# Nanobody design against the sulfur reduction protein DsrE

Target, bacterial DsrE (possibly a single domain of it): MAKLVFISTHGPDDVERASLPWALATASLASGHEVHMYLQGPAVELLKKEDGAQGLHHEPFPALDELIELFLEAEGHLYGCAPCLQSRGLTQDDLLDGVKIVGGAAMVDQCLTADKVFTYA

Starting nanobody: DVQLQASGGGSVQAGGSLRLSCVASQNLSSGFPMGWYRQVPGSQRERVALIMGGKTKYAGSVEGRFTISRDNAKNSIYLQMNNLKPEDSAVYYCRAMNLMDYWGQGTQVTVSS

This is the structural model for those sequences.
Amino acid sequence: MAKLVFISTHGPDDVERASLPWALATASLASGHEVHMYLQGPAVELLKKEDGAQGLHHEPFPALDELIELFLEAEGHLYGCAPCLQSRGLTQDDLLDGVKIVGGAAMVDQCLTADKVFTYA
Amino acid sequence: DVQLQASGGGSVQAGGSLRLSCVASQNLSSGFPMGWYRQVPGSQRERVALIMGGKTKYAGSVEGRFTISRDNAKNSIYLQMNNLKPEDSAVYYCRAMNLMDYWGQGTQVTVSS
């Protein structure tokens, strides 16, 4: 078992690129690893309860809302960039249950304690 | 390409049992989510059972009656369906998510009163 950190920066802006980290992260959880997903920039839009990932699908990957549901069902740790959310007028009440809103210091600390960090620009 | 072939469907009376099998054309490691879905005409596919990371999850309508299992040596998953009801009648599909989304062709289950 390893601790893995994923940093993703795409959402509705680029559904194919958005899907890549989620597909690998859910596979990592299914293999028994501890997974932390950090969303920055446009990716934070995926965290919304309403109109977040719904309808976002780039075949042949599973739909984004399904991947996110599987991630949370498998006890993945999900984080949203605080300034990214604030600039979009999003607060905790707008987000999926279980999302942690974090600043840069917390993100860096998690990366420093990870076995591997995967970044998706 | 991974191909999934579902089998084991058929007709049974209410209260009966069936066992569905899904065989993959290539080795599917235990590290990828797999599941069973069902669809009646005019509706969306619904997830019936999921096996992921050694955990299983079931739709509320089938919990306690259906059991998903995986045999990695045979590249297979199974769905044991007990105490079948007419509302369980559907086409049953297996699914594997090995980075990409793979679906089987489906097998018909018909439960008569």

The site on the target has a largely nonpolar centre, formed by a helix spanning Ala23 to Ser31 and by Leu70 and Ala74 of a second helix. Beside it lie a loop (Pro60, Phe61, Pro62) and an acidic edge (Glu66, Glu69, Glu73, Glu75). In the starting complex, binder Arg47, Lys55 and Arg95 form salt bridges with target Glu73, Glu75 and Glu66, respectively.

All structures and binding changes here come from computational prediction, not measurement. Each variant is built on, and compared with, the best design so far, called the template. Numbering is sequential along each chain and follows no antibody scheme.

## Variant 1

Changing binder methionine 52 to phenylalanine, methionine 97 to isoleucine, leucine 99 to isoleucine and methionine 100 to alanine is predicted to boost binding, and this becomes the template.

In CDR2, Phe52 keeps methionine's contacts with target Thr26, Ala30 and Ala74 and adds Leu29 and Leu70, suggesting that a ring fits well between the helices. In CDR3, Ile99 gains target Phe61, Ile97 keeps Pro62 but loses Leu70, and Ala100 still meets Pro60. No single replacement can take the credit.

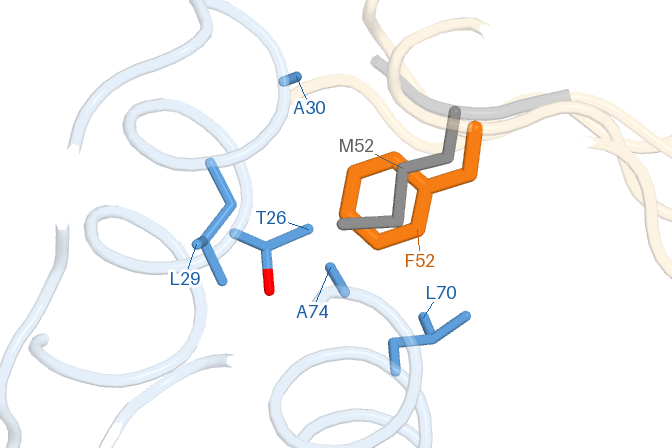
Methionine 52 (gray) to phenylalanine (orange), with target Thr26, Leu29, Ala30, Leu70 and Ala74 in blue. Dashes in these pictures mark polar contacts in a single prediction; the text goes by what most predictions agree on, which may be fewer bonds.

## Variant 2

With phenylalanine 52 to aspartate, arginine 95 to asparagine, alanine 100 to valine and aspartate 101 to arginine, the modelled interaction gets weaker. Asp52 gives up the ring's packing and puts a negative charge near target Glu73. Binder Arg101 takes over the salt bridge to Glu66 from position 95, but loses the backbone hydrogen bond to target Pro60.

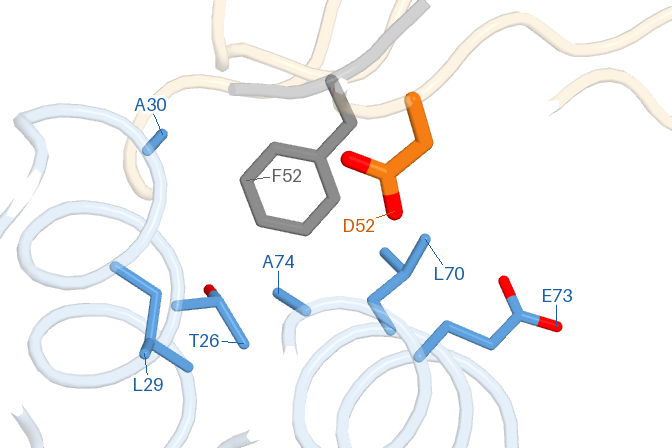
Phenylalanine 52 to aspartate, near target Leu70 and Glu73.

## Variant 3

Returning isoleucine 99 to leucine is predicted to be neutral, so the template keeps Ile99. Both isomers rest against target Ala23 and Leu24, and isoleucine's extra contact with Phe61 appears to matter little.

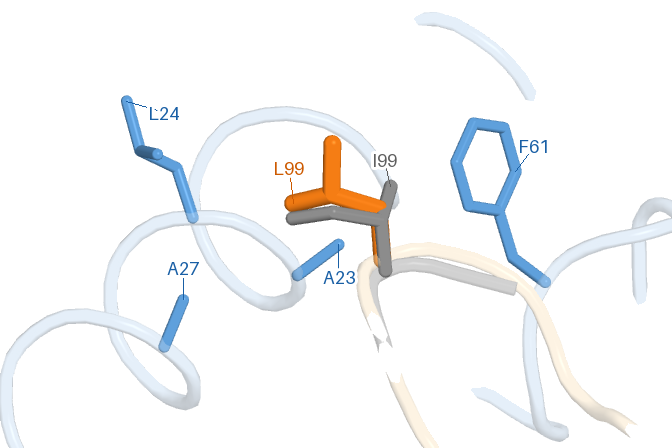
Isoleucine 99 to leucine, beside target Ala23, Leu24 and Phe61.

## Variant 4

Combining phenylalanine 52 to methionine, isoleucine 97 to arginine, isoleucine 99 to leucine and aspartate 101 to glutamate gives a large predicted loss. The nanobody cannot be placed reliably, so its new contacts are unknown. Met52 and Leu99 were tolerated at the start, which casts suspicion on Arg97 and Glu101, both at positions that lay against target Pro62.

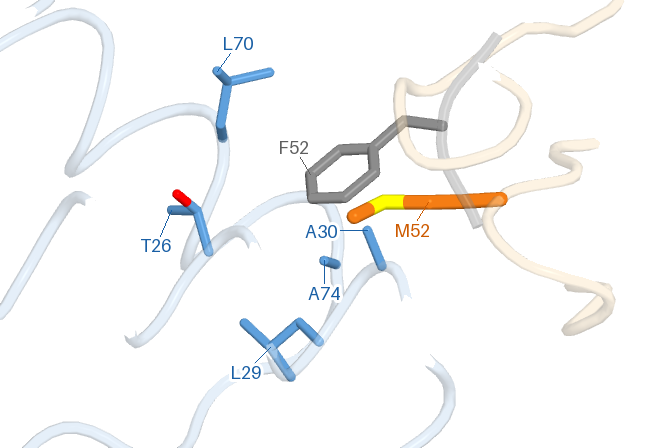
Phenylalanine 52 to methionine, with target Thr26, Ala30 and Ala74.

## Variant 5

On its own, aspartate 101 to tyrosine makes a much poorer predicted binder. Tyr101 touches target Pro60 but loses the backbone hydrogen bond to it and the contact with Pro62. Binder Arg47 also moves from target Glu73 to Glu66 and Glu69, suggesting that the bulky ring shifts the whole nanobody.

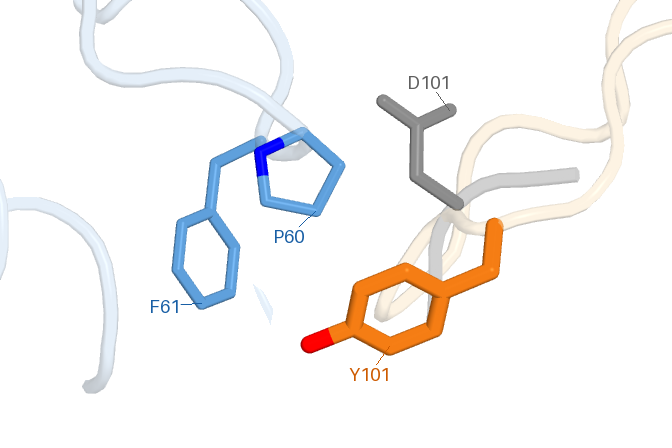
Aspartate 101 to tyrosine near target Pro60 and Phe61, with the old binder overlaid on the new pose.

## Variant 6

Glycine 31 to serine, phenylalanine 32 to valine, leucine 50 to glutamine and alanine 100 to valine are together predicted to diminish binding. Binder Ser31 and Gln50 gain hydrogen bonds to the target's Ala30 backbone and Glu73, and Val100 reaches Phe61. However, Val32 in CDR1 only grazes the target helix where phenylalanine covered Ala27 and Ala30, and position 50 leaves Leu70. The lost packing may outweigh the new bonds.

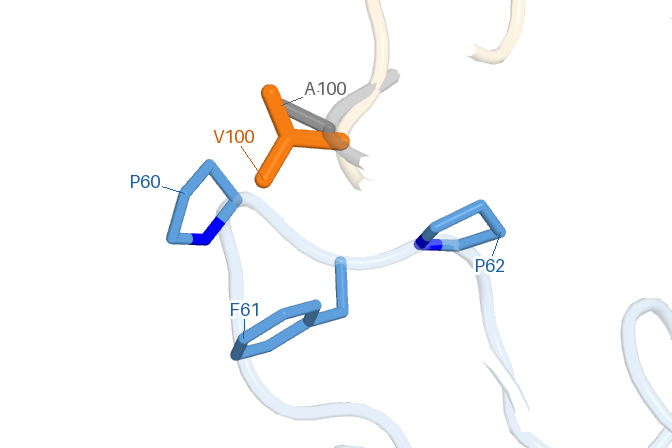
Alanine 100 to valine, against target Pro60, Phe61 and Pro62.

## Variant 7

The set of glycine 31 to tryptophan, phenylalanine 52 to serine, isoleucine 97 to tyrosine and alanine 100 to glycine is predicted to be strongly deleterious. No dependable arrangement of the complex emerges. Removing the ring between the target helices while adding bulk elsewhere plausibly spoils the fit.

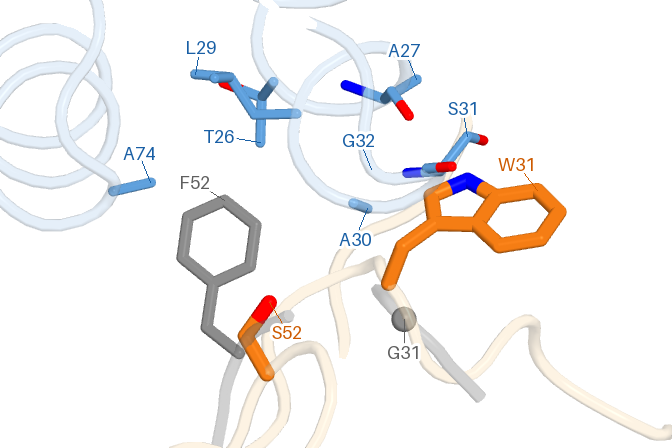
Phenylalanine 52 to serine and glycine 31 to tryptophan, overlaid on the template's pose near target Thr26, Ala30 and Ser31.

## Variant 8

Lysine 57 to phenylalanine brings a predicted gain and is carried into the template. Both side chains lie against target Glu73 from CDR2, so the contacts do not explain the difference.

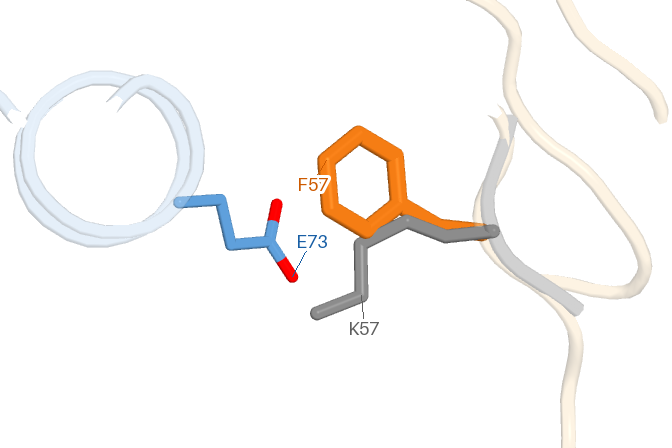
Lysine 57 to phenylalanine, next to target Glu73.

## Variant 9

After changing aspartate 101 to phenylalanine, the modelled interaction gets far weaker. The replacement removes a negative charge close to target Glu66, yet leaves the nanobody's placement uncertain. As with tyrosine, a large ring may disturb the backbone pairing with target Pro60.

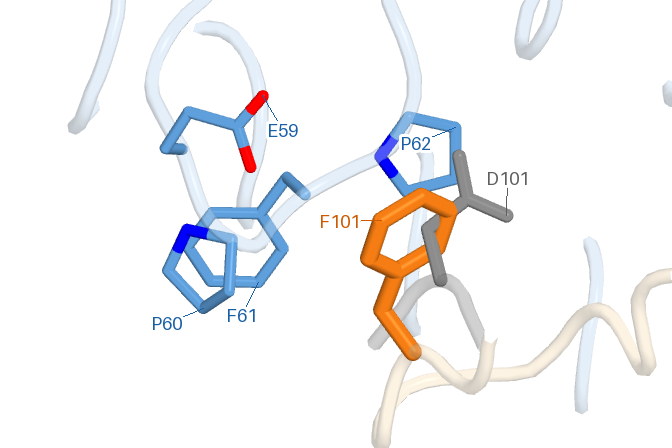
Aspartate 101 to phenylalanine, by the target loop from Glu59 to Pro62.

## Variant 10

Leucine 50 to isoleucine, phenylalanine 52 to tryptophan, isoleucine 99 to proline and aspartate 101 to tyrosine yield a much poorer predicted binder. The model is too uncertain to show contacts. Tyr101, already costly alone, could account for this, so little can be inferred about the other replacements.

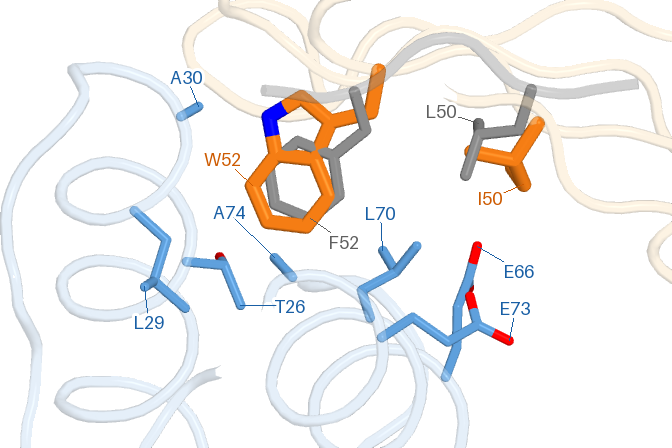
Phenylalanine 52 to tryptophan and leucine 50 to isoleucine, with target Thr26, Leu70 and Glu73.

## Variant 11

Changing serine 30 to proline, proline 33 to valine, methionine 34 to leucine and asparagine 98 to phenylalanine is predicted to be beneficial, and all four enter the template.

In CDR3, Phe98 settles against target Ala27, where asparagine had no lasting contact, and framework Tyr37 gains a hydrogen bond to Glu66. In CDR1, Pro30 and Val33 only brush the target, and Leu34 stays clear. Binder Phe32 and Phe57 lose their close packing. The new ring over a small alanine is a plausible contributor, but its effect is not isolated.

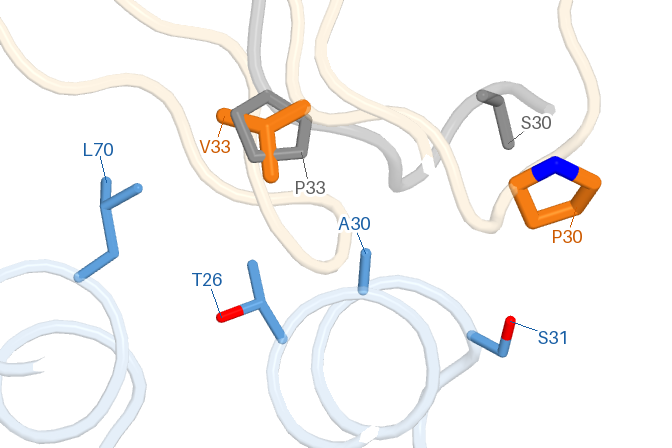
Proline 33 to valine and serine 30 to proline, near target Thr26, Ala30, Ser31 and Leu70.

## Variant 12

Proline 30 to valine, glycine 31 to isoleucine, leucine 50 to methionine and isoleucine 97 to valine produce a large predicted loss. Met50 meets target Leu70 and Val97 keeps Pro62, but binder positions 30 and 31 come away from the helix. Binder Phe32 moves onto target Thr26, Ala27 and Ala30, while Phe52, Phe98 and Ile99 lose target Leu29, Ala27 and Ala23, respectively. A rearranged CDR1 may be unsettling the other loops.

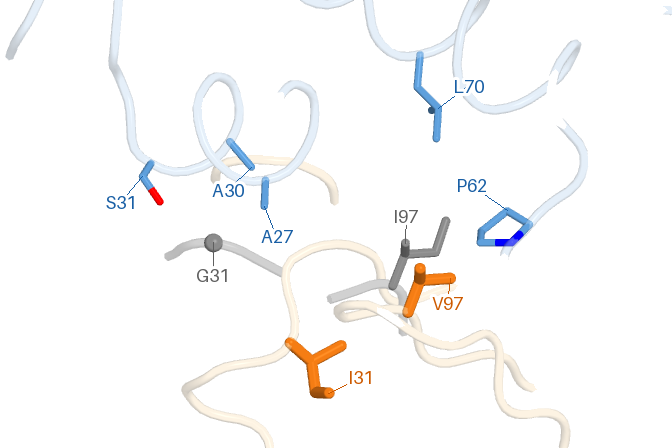
Isoleucine 97 to valine and glycine 31 to isoleucine, with target Ala27, Ala30 and Pro62.

## Variant 13

Leucine 50 to arginine is predicted to diminish binding. Where leucine made only glancing contact, Arg50 lies on target Leu70 and forms salt bridges with Glu66, Glu69 and Glu73. Binder Phe52, however, loses target Thr26 and Leu29. Extra charge pairing at the edge apparently fails to repay poorer packing at the centre.

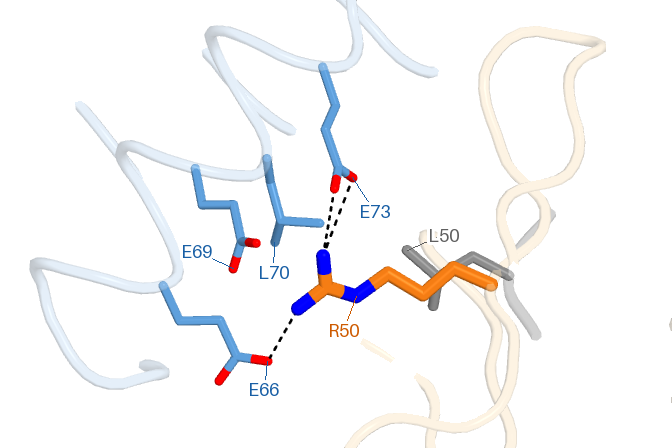
Leucine 50 to arginine, among target Glu66, Glu69, Leu70 and Glu73.

## Variant 14

Aspartate 101 to histidine leaves predicted binding about the same, and the template retains Asp101. His101 preserves the backbone hydrogen bond to target Pro60 and the contact with Pro62, while adding a hydrogen bond to Glu59 and contact with Phe61. Set beside tyrosine and phenylalanine on earlier templates, this suggests that keeping the backbone bond matters more than the charge.

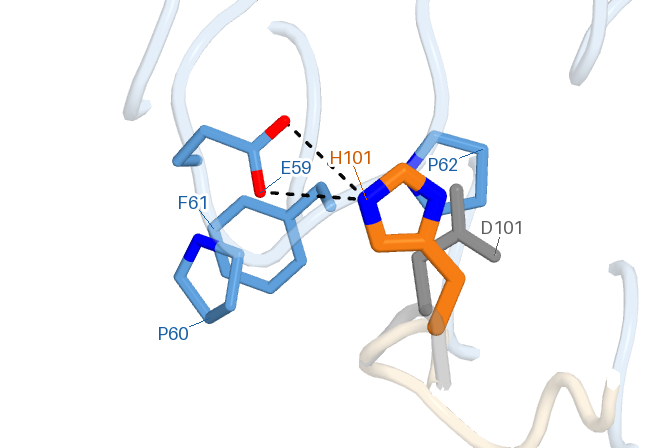
Aspartate 101 to histidine, with target Glu59, Pro60, Phe61 and Pro62.

## Variant 15

With phenylalanine 32 to tyrosine, arginine 95 to threonine, isoleucine 97 to arginine and isoleucine 99 to proline, the modelled interaction gets much weaker. Position 32 remains marginal, and Arg97 replaces Arg95 as the partner of target Glu66. Pro99 only skims the patch that isoleucine filled, and binder Ala100 and Asp101 lose their packing and backbone bond to target Pro60. Proline's constrained backbone may distort CDR3.

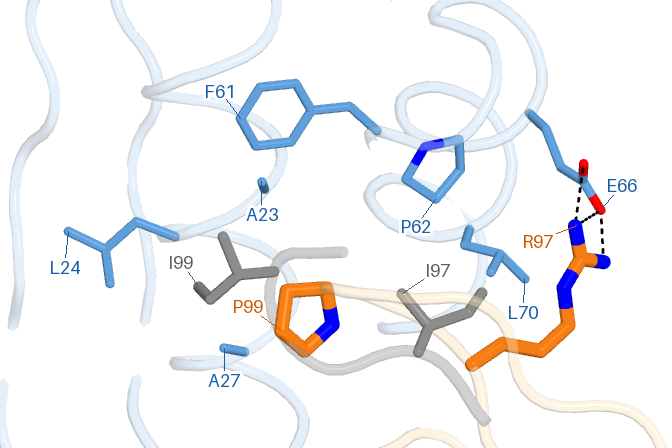
Isoleucine 99 to proline and isoleucine 97 to arginine, near target Ala23, Phe61, Pro62 and Glu66.

## Variant 16

Leucine 50 to methionine, arginine 95 to asparagine, phenylalanine 98 to tyrosine and isoleucine 99 to valine are jointly predicted to be strongly deleterious. Met50 reaches target Leu70 and Tyr98 stays on Ala27, but Asn95 cannot form the salt bridge to Glu66, and the shorter Val99 loses Leu24. Either loss could contribute.

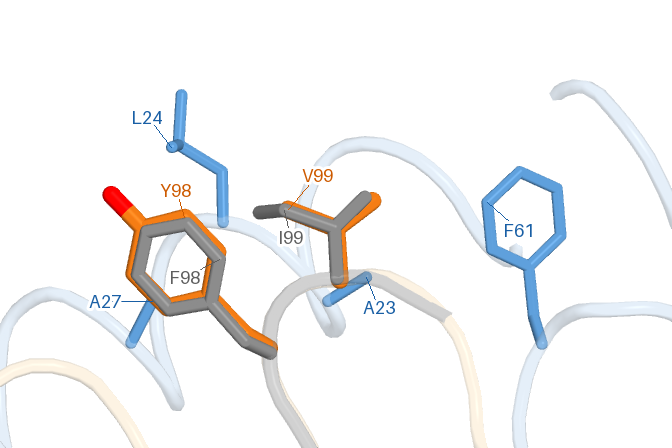
Isoleucine 99 to valine and phenylalanine 98 to tyrosine, beside target Ala23, Leu24, Ala27 and Phe61.

## Variant 17

Proline 30 to lysine is predicted to be neutral and is not carried forward. Lysine rests on target Ser31, where proline lightly touched Ala30 and Ser31, consistent with a peripheral position.

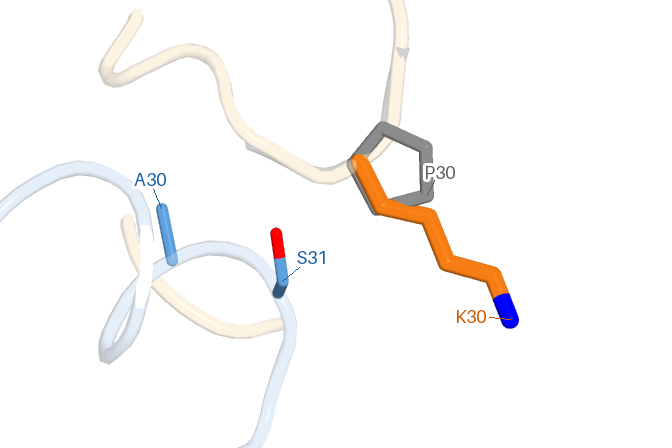
Proline 30 to lysine, next to target Ala30 and Ser31.

## The resulting design and what the target favors

Variant 11, which also carries the replacements of variants 1 and 8, is the best overall. It is a far better predicted binder than the starting nanobody, and its interface is modelled with confidence.

Final sequence: DVQLQASGGGSVQAGGSLRLSCVASQNLSPGFVLGWYRQVPGSQRERVALIFGGKTFYAGSVEGRFTISRDNAKNSIYLQMNNLKPEDSAVYYCRAIFIADYWGQGTQVTVSS

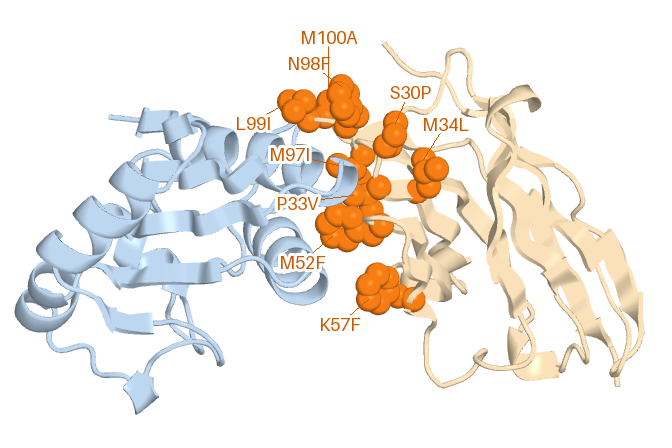
The final complex, with the target pale blue, the binder pale orange and side chains that differ from the start as orange spheres.

The predictions favor nonpolar side chains over the centre of the site: binder Phe52 spanning both helices, Phe98 on target Ala27, and isoleucine or leucine at position 99 against Ala23 and Leu24. Along the target loop, they favor binder Ile97 and Ala100 on Pro62 and Pro60, with aspartate or histidine at 101 keeping the backbone bond to Pro60. At the acidic edge, binder Tyr37 and Arg95 engage Glu66, Arg47 pairs with Glu73, and Lys55 with Glu75. Phenylalanine is preferred to lysine at binder position 57, for unclear reasons.

Single replacements argue against phenylalanine or tyrosine at 101 and arginine at 50. Combined replacements argue, less firmly, against small polar residues at 52, proline at 99, enlarging Gly31 and removing Arg95. Overall, the predictions favor preserving the central packing over trading it for more salt bridges or hydrogen bonds.